# Design review: a minibinder for formamidopyrimidine-DNA glycosylase

The target is formamidopyrimidine-DNA glycosylase from Bacillota, a repair enzyme that removes oxidized purines from DNA. The site is made mostly of loops and strands, with many basic side chains and some exposed hydrophobic ones. The binder is a helical protein of 91 residues. Every structure here, and every call on whether a swap helps, harms or preserves binding, comes from computation rather than measurement.

Target sequence: MPELPEVETIKRSLEPNLVNKKIMKVQVKMAKLIKKPQDPEIFKDILEGSRFKKVKRRGKYLLFYLDRPWVLVIHLRMTGRLLLLNTSEPIEKHTHLIFNLDDGLDLRFHDVRQFGLIYLVPENKLDLISGIRTMGPEPLSEEYTFNCFRDSIKGKKQRAKAFLLDQSCVAGIGNIYADEILFQAGIHPEETVNNLSPEKLEDLWQAIKDRLKAGVESRGTSIKDYVDGFGTKGSFQEQLKVYGRAGETCIQCENKLMKAKVVGRSTVFCPHCQPKKN

Starting binder: MEKINEEEVDKVFNSFQEALDKLAEEEEVSDEEIDIVYDDFYDKLMELIKKYGKEEVYNYLKRRAASLKKSFPDFDEEAYLEEIKEIFKKV

A model of the two together, with the target as the first chain:
């Protein structure tokens, strides 16, 4: 599933090509993907004739603000793709939504497994989307200070990996970046977050920022089914130190990387660099 | 490499499809539920690839598509082959 860096890369790829473009026609080939509104004709009626104002990201959600007080919200999930293609290009199988634009391009939503989520909500009612309403702070925002992070951990008895994966604790981290963050911080994935020393808490906060920034700068990881809005792959997989490398030599200490299940998730870590302290 | 055991490969892919079908029946599905199904599947697929080789597993799954289409006329062979191709880019 695309994580924060991949979704941010998609947002940055799409925004300059969508701003001020008018939606001429909307084709809904699979209405069940539209979670709000229930009626696909209402969805089309609001969108047709609107212009894209800006594209934003919240966690793993893409937010398409219109020149009307409405926001188109898209979560790609596992197999969803947004592609900006010439209208004359053949429509691929599993294309479920088509936004025909006034510049000869389509924005097309393709989703083989159909787990993608699509919402059209009033701009001031993003909290109608439960995944957004319950979502924690943006880890790359200036407001995500060490004090903010430390206060958010207070009283949390989660294991470190469970904390990073919990979207209500911090937005947009998945399995790839969770493993890489814990490796950089030198924290065992099963270490309880409220038992971390103040020094380790600062290391964890810094590792969150460092790994996600590096992911954004490298245009995300393309090991899993990720491409940007033009089909260009990211390169962050070249910087991976532990993810997908179980049984290989640790780049820092030359010990063997171990694999375990943590919170039902496949986890790779270095037992020497990430010792469990209790 | 070991000679491919087609029944073993079928069990991995059938289990994956059954888990996805169960998720598709739910009114609301979490990101975590989807991720866990895919993590389990990729772990099992990597074991098959270690045991039988990537090319051998891929070639069997292409043959399996033709067999499924023959047994189930409504089977979407094109969608299956596209998904197998995308899966194998990642492993």

Each variant is built on and compared with the template, meaning the best design so far. Swaps always refer to binder residues.

## 1. Asp35Glu/Glu83Arg

Binder Asp35, in helix 2, lies against target Met1 and forms a salt bridge with target Arg265. Binder Glu83, in helix 4, pairs with target Arg113. The predicted verdict on swapping both is destabilizing for binding.

Glu35 keeps the aspartate's contacts, while Arg83 reaches target Val112 but puts a positive charge beside Arg113. Trading attraction for repulsion is the likelier cause.

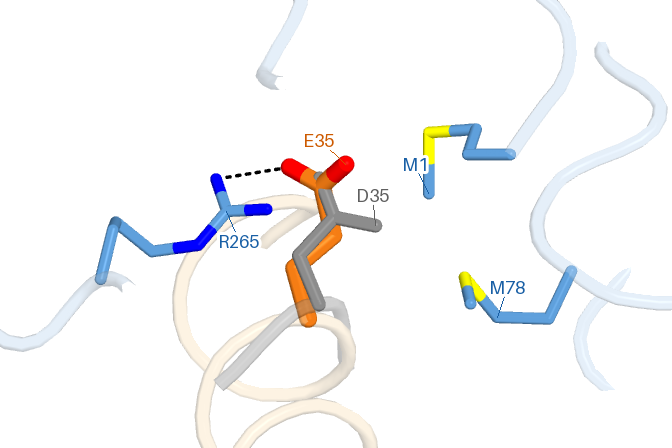
Asp35Glu near target Met1, Met78 and Arg265, with the old side chain gray, the new one orange and target residues blue. Here and below, any dashes link polar atoms that lie close in one sampled model; the text goes by what most predictions agree on, which may be fewer bonds.

## 2. Phe16Glu/Glu32Val/Ile34Trp/Asp76Asn

Binder Ile34 nestles among target Met1, Arg77, Met78 and Phe115, and binder Asp76 pairs with target Lys93. Binder Phe16 and Glu32 only graze the target. This variant is predicted to engage far less strongly than the template.

No reliable bound arrangement emerges. Tryptophan may be too bulky for the space around position 34, though the other swaps could contribute.

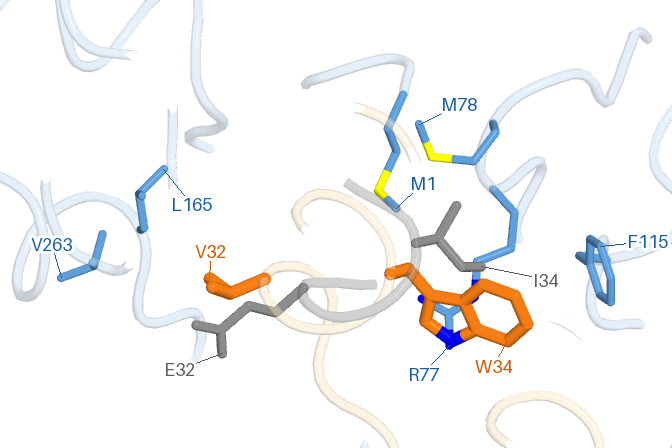
Ile34Trp and Glu32Val with target Met1, Arg77, Met78, Phe115 and Val263.

## 3. Met46Gln/Lys90Tyr

Neither binder Met46, in helix 2, nor Lys90, in helix 4, holds a consistent contact with the target. The swaps leave predicted affinity about as it is, and the template stays.

Gln46 brushes target Gly244 and Lys259, and Tyr90 skims target Arg219, Thr232 and Gln237. Such glancing contacts probably add little.

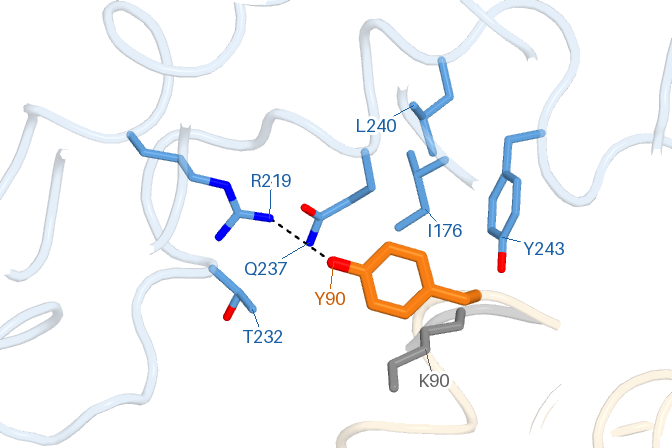
Lys90Tyr near target Arg219, Thr232 and Gln237, with the old binder overlaid on the new pose.

## 4. Ser30Thr/Ile34Leu/Phe41Tyr/Glu55Lys

Binder Ile34 sits in the target's Met78 and Phe115 patch, Ser30 grazes target Arg77, and Phe41 and Glu55 have no lasting contacts. Predicted recognition improves, and this variant becomes the template, carrying all four swaps forward.

Leu34 keeps target Arg77, Met78 and Phe115 but leaves Met1, while the other swaps add no contacts. Binder Asp40 gains a salt bridge to target Lys261, and binder Ala79 meets target Val112. Leucine's branching may seat helix 2 better, but no swap can be credited alone.

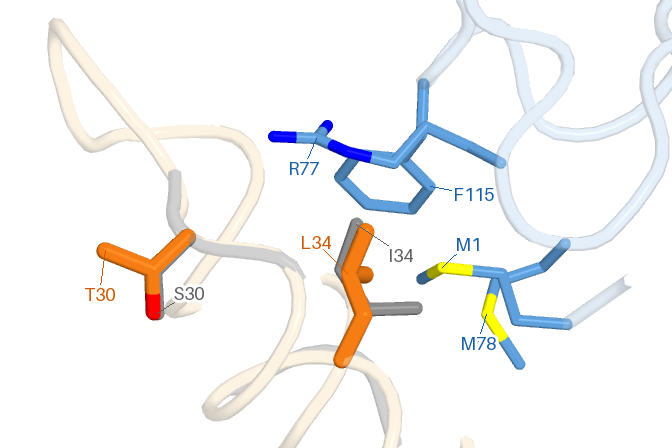
Ile34Leu and Ser30Thr beside target Met1, Arg77, Met78 and Phe115.

## 5. Phe16His/Leu23Lys/Val29Thr/Ala79Met

Binder Phe16 grazes target Arg113, Leu23 rests on target Phe115, and the Val29 backbone hydrogen-bonds to target Arg77. Binder Ala79 faces target His94 and Val112. The modelled verdict is strongly destabilizing for binding.

His16 drifts out of contact and the other swapped positions keep their partners, but binder Glu82 loses its bonds to target Arg81 and His110. Methionine may crowd helix 4 away, and lysine probably makes a poorer cover for an aromatic ring than leucine.

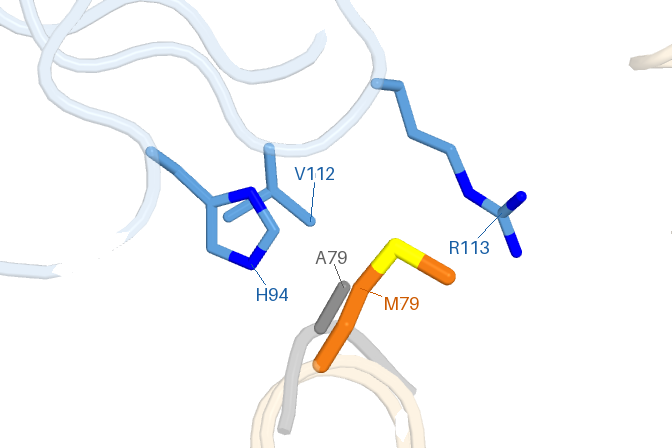
Ala79Met beside target His94, Val112 and Arg113.

## 6. Ile36Met/Tyr38Leu

In helix 2, binder Ile36 skims target Gly264 and Arg265, and Tyr38 leans on target Met78. The variant is expected to engage less strongly than the template.

Both new residues keep those contacts. Some others form nearby, but binder Asp40 loses target Lys261 and binder Ala79 leaves target His94. The smaller leucine may let the binder settle differently, although the contacts give no clear cause.

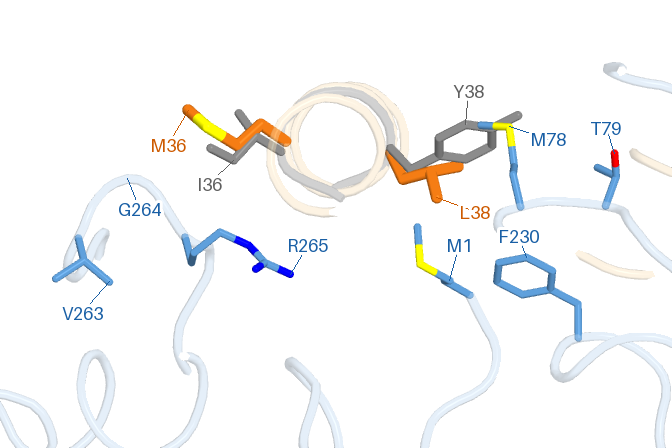
Tyr38Leu and Ile36Met near target Met78, Gly264 and Arg265.

## 7. Gln17Leu/Asp31Asn/Leu34Ile/Glu78Gly

Binder Gln17 hydrogen-bonds to target Arg113. Binder Asp31 touches target Met1, hydrogen-bonds to His75 and pairs with Arg77. Binder Leu34 fills the hydrophobic patch, and Glu78 grazes target Lys93. Together the swaps sharply weaken predicted affinity.

Leu17 and Gly78 make no lasting contact, and Ile34 regains target Met1. Asn31 loses target His75 and holds Arg77 by only a hydrogen bond. Stripping polar partners from the target's arginines probably accounts for much of the drop.

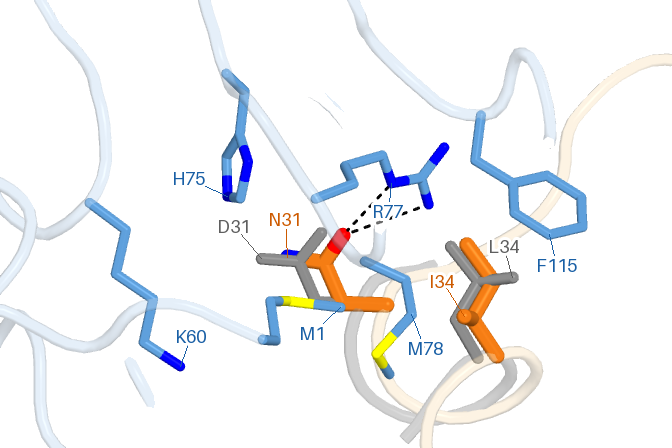
Leu34Ile and Asp31Asn with target Met1, His75, Arg77, Met78 and Phe115.

## 8. Val29Pro/Ala79Gly

Binder Val29, in a loop, binds target Arg77 through its backbone, and Ala79 touches target His94 and Val112. Predicted recognition is about equal to that of the template, which is retained.

Pro29 keeps the backbone bond, presumably through the carbonyl, and adds contact with target Phe115. Gly79 only brushes the alanine's partners. Both swaps seem tolerated, unless their effects cancel.

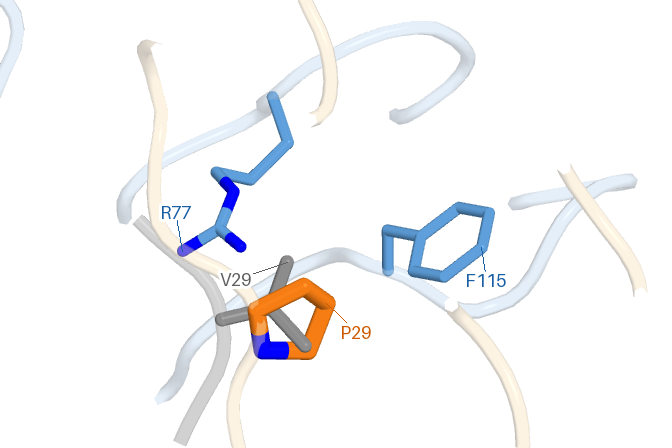
Val29Pro next to target Arg77 and Phe115.

## 9. Ala24Trp/Thr30Asp/Asp76Gln/Glu82Ser

Binder Ala24 and Thr30 lightly touch target Phe115 and Arg77, respectively. Binder Asp76 bonds to target Lys93 and His94, while Glu82 pairs with target Arg81, hydrogen-bonds to His110 and lies against Val112. The computed verdict is strongly destabilizing for binding.

Trp24 spreads across target Lys32, Arg113, Gln114 and Phe115, and Asp30 changes little. Ser82 loses its partners, Gln76 turns to target Arg113, and binder Gln17 and Leu20 let go of that arginine. The added hydrophobic contact apparently cannot repay the lost acidic anchors, and may itself displace helix 1.

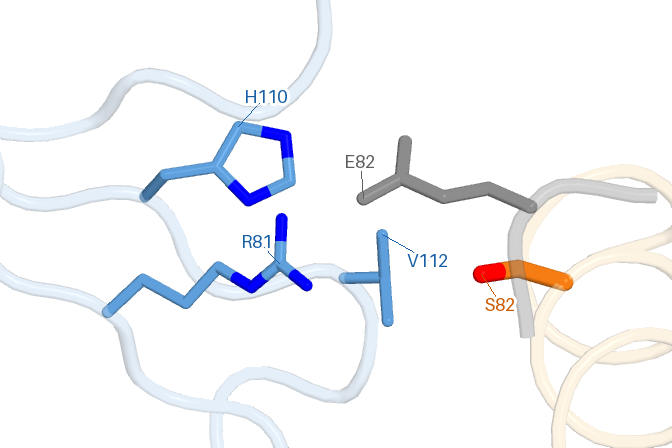
Glu82Ser facing target Arg81, His110 and Val112.

## 10. Asp43Asn/Glu78Gln

Binder Asp43 pairs with target Lys259 and hydrogen-bonds to Ser266, while binder Glu78 grazes target Lys93. The variant is predicted to engage less strongly than the template.

Asn43 keeps target Ser266 but loses Lys259, and Gln78 falls out of contact. Binder Asp39 and Asp40 also lose their salt bridges. Since these amides keep the shape of the acids, negative charge is probably what matters.

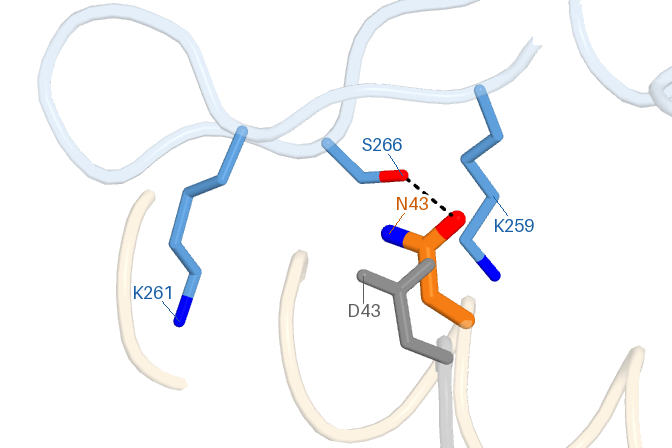
Asp43Asn near target Lys259, Lys261 and Ser266.

## 11. Asp76His/Lys90Glu

Binder Asp76, in a loop, bonds to target Lys93 and His94, whereas Lys90 has no regular partner. The swaps weaken predicted affinity.

His76 merely rests against target His94, and Glu90 stays unengaged. Binder Glu82 also loses its bond to target His110. The missing salt bridge to Lys93 is the most plausible explanation.

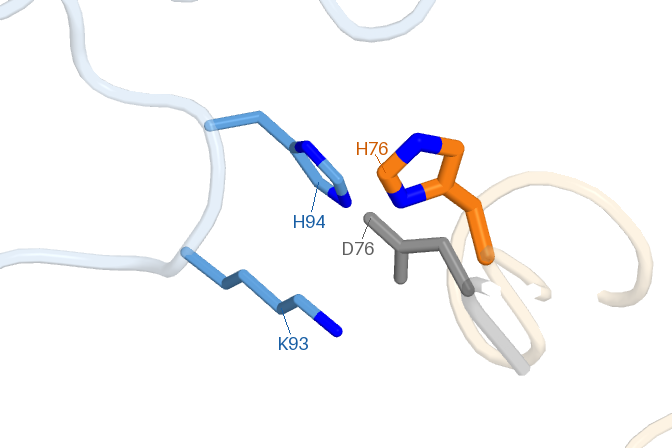
Asp76His beside target Lys93 and His94.

## 12. Ala24Met/Leu34Glu/Asp35Tyr/Lys89His

Binder Leu34 contacts target Arg77, Met78 and Phe115, and Asp35 pairs with target Arg265. Binder Ala24 and Lys89 skim target Phe115 and Lys233, respectively. Predicted recognition is far poorer than in the template.

The binder cannot be placed with confidence. Glu34 would bring a charge into a largely hydrophobic patch, and Tyr35 would remove the neighboring salt bridge, so either could be responsible.

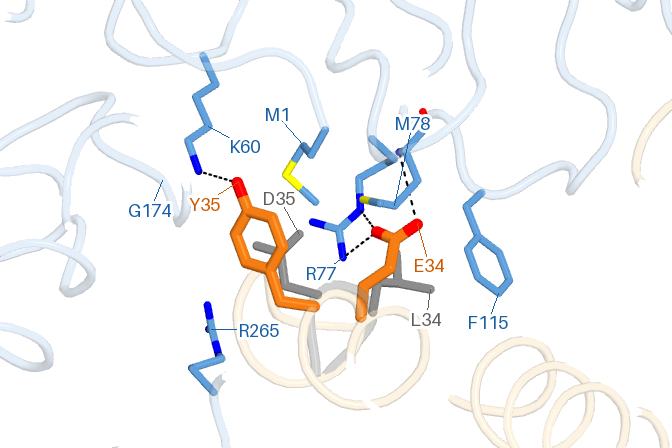
Asp35Tyr and Leu34Glu with target Met1, Arg77, Met78, Phe115 and Arg265.

## 13. Leu34Lys/Ala79Lys

Binder Leu34 lies against target Arg77, Met78 and Phe115, and Ala79 against target His94 and Val112. The predicted verdict is strongly destabilizing for binding.

Again the binding mode is unresolved. Both swaps put long, positive side chains into close nonpolar contacts on an already basic surface, which probably costs both solvation and fit.

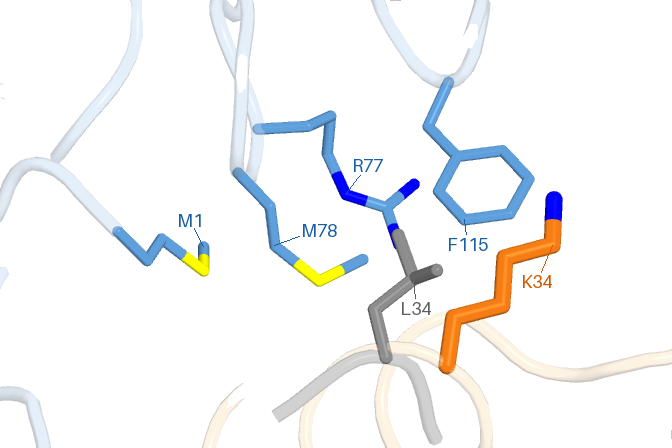
Leu34Lys among target Met1, Arg77, Met78 and Phe115.

## 14. Gln17Asn/Leu34Ile/Ala79Leu/Glu83Asp

Binder Gln17 and Glu83 both bond to target Arg113, and Glu83 also touches target Thr79. Binder Leu34 and Ala79 occupy their nonpolar contacts. The variant is expected to engage far less strongly than the template.

The shorter Asn17 and Asp83 still reach Arg113, though Asp83 loses its close packing. Ile34 and Leu79 keep their partners, but binder Asp40 loses target Lys261 and binder Glu82 loses target His110. As in variant 5, bulk at position 79 may disturb helix 4, but its share is uncertain.

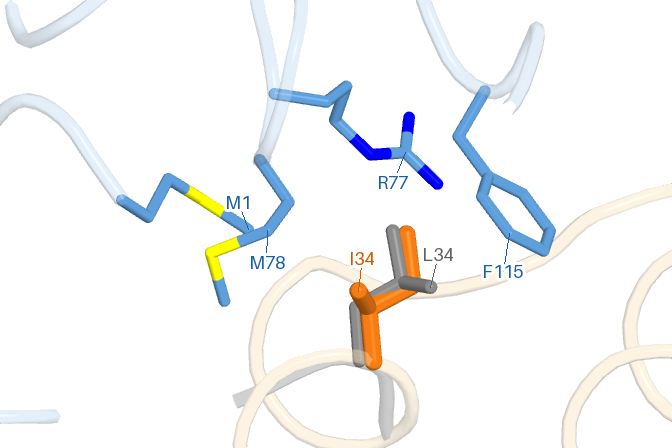
Leu34Ile with target Met1, Arg77, Met78 and Phe115.

## 15. Leu20Asp/Val29Pro

Binder Leu20, in helix 1, covers target Arg113 and Phe115, and the Val29 backbone bonds to target Arg77. The swaps greatly weaken predicted affinity.

Asp20 gains a salt bridge to Arg113 but abandons Phe115, and binder Gln17 loses its hydrogen bond. Pro29 behaves as in variant 8, so suspicion falls on Asp20. Hydrophobic cover seems worth more here than another ion pair.

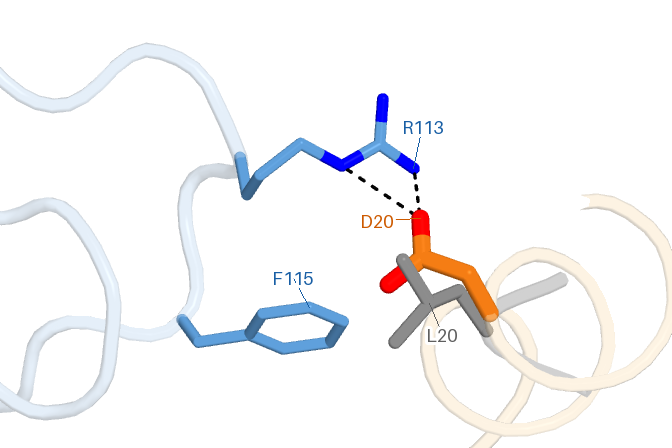
Leu20Asp facing target Arg113 and Phe115.

## 16. Ala24Leu/Asp76Glu/Glu83Arg/Lys90Arg

Binder Ala24 grazes target Phe115, Asp76 holds target Lys93 and His94, Glu83 pairs with target Arg113, and Lys90 is free. Predicted recognition is far poorer than in the template.

The binder shifts on the target. Leu24 settles on Phe115, and Arg90 pairs with target Asp225 but approaches the positive Arg113 and Lys224. Glu76 and Arg83 lose contact, and binder Gln17 and Leu20 release Arg113. The charge reversal at 83 is again a suspect, and position 76 may need aspartate's length as well as its charge.

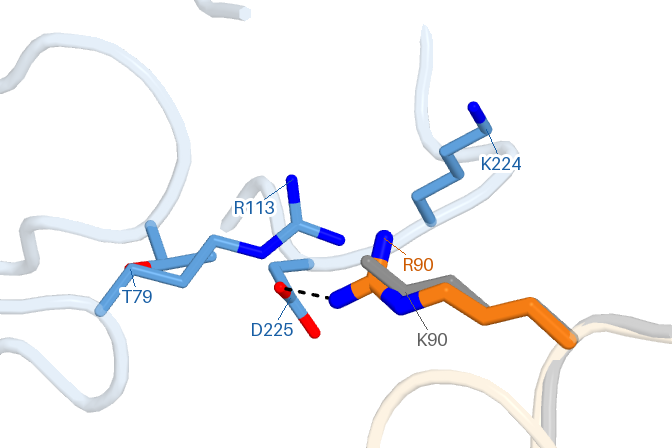
Lys90Arg near target Arg113, Lys224 and Asp225, with the old binder overlaid on the new pose.

## 17. Met46Gln/Ala79Gly

Binder Met46 has no consistent partner, and Ala79 touches target His94 and Val112. The predicted verdict is stabilizing for binding, and this variant becomes the template.

Gln46 just brushes target Gly244, and Gly79 only skims His94 and Val112. Glycine may let helix 4 sit closer, but the contacts do not explain the gain, and each swap appeared earlier in a neutral variant.

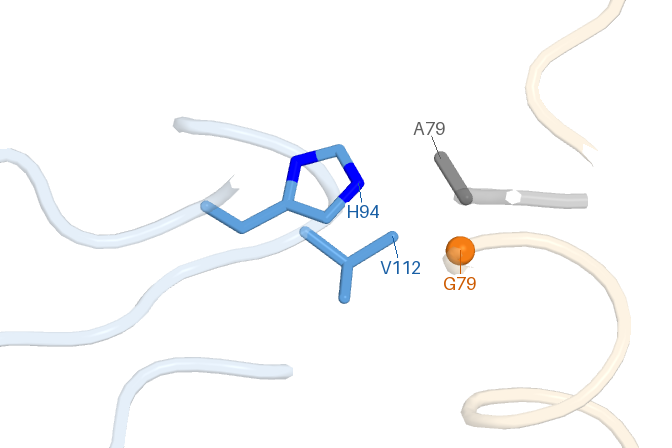
Ala79Gly next to target His94 and Val112.

## The final design

Variant 17 is the best overall, carrying Ser30Thr/Ile34Leu/Phe41Tyr/Met46Gln/Glu55Lys/Ala79Gly. It is predicted to bind far better than the starting design, with a confidently modelled interface.

Final binder: MEKINEEEVDKVFNSFQEALDKLAEEEEVTDEELDIVYDDYYDKLQELIKKYGKKEVYNYLKRRAASLKKSFPDFDEEGYLEEIKEIFKKV

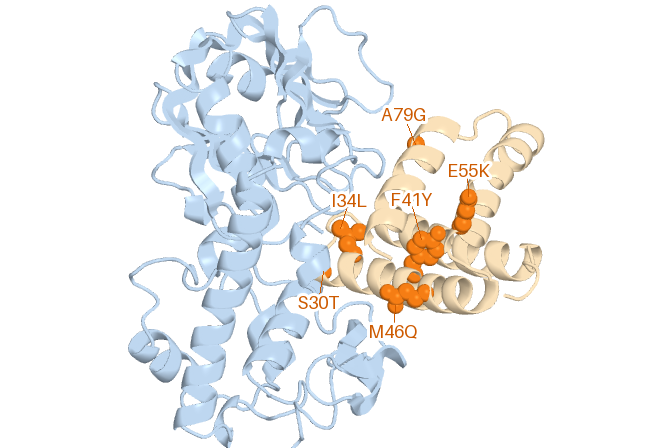
The whole final complex, with the target pale blue, the binder pale orange and side chains that differ from the start as orange spheres.

## What this target wants

The predictions favor a hydrophobic center surrounded by acids, though every variant combines swaps, so single-position preferences are inferences. Binder Leu20, Leu23, Leu34 and Tyr38 cover the patch formed by target Met78 and Phe115. Position 34 suits a medium aliphatic side chain, with leucine in the best designs.

Along helix 2, the favored binder acids are Asp31 for target His75 and Arg77, Asp35 and Asp39 for Arg265, Asp40 for Lys261, and Asp43 for Ser266. Further on, binder Asp76 serves target Lys93 and His94, and binder Glu82 serves target Arg81 and His110. Binder Glu83 and Gln17 share target Arg113. Position 79 does best as glycine or alanine, while position 29 works through its backbone and appears to accept proline.

The predictions argue against charge in the hydrophobic center, tryptophan at 34, bulk at 79, and neutralizing or reversing the interface acids. New contacts at the rim are not expected to make up for losing these anchors.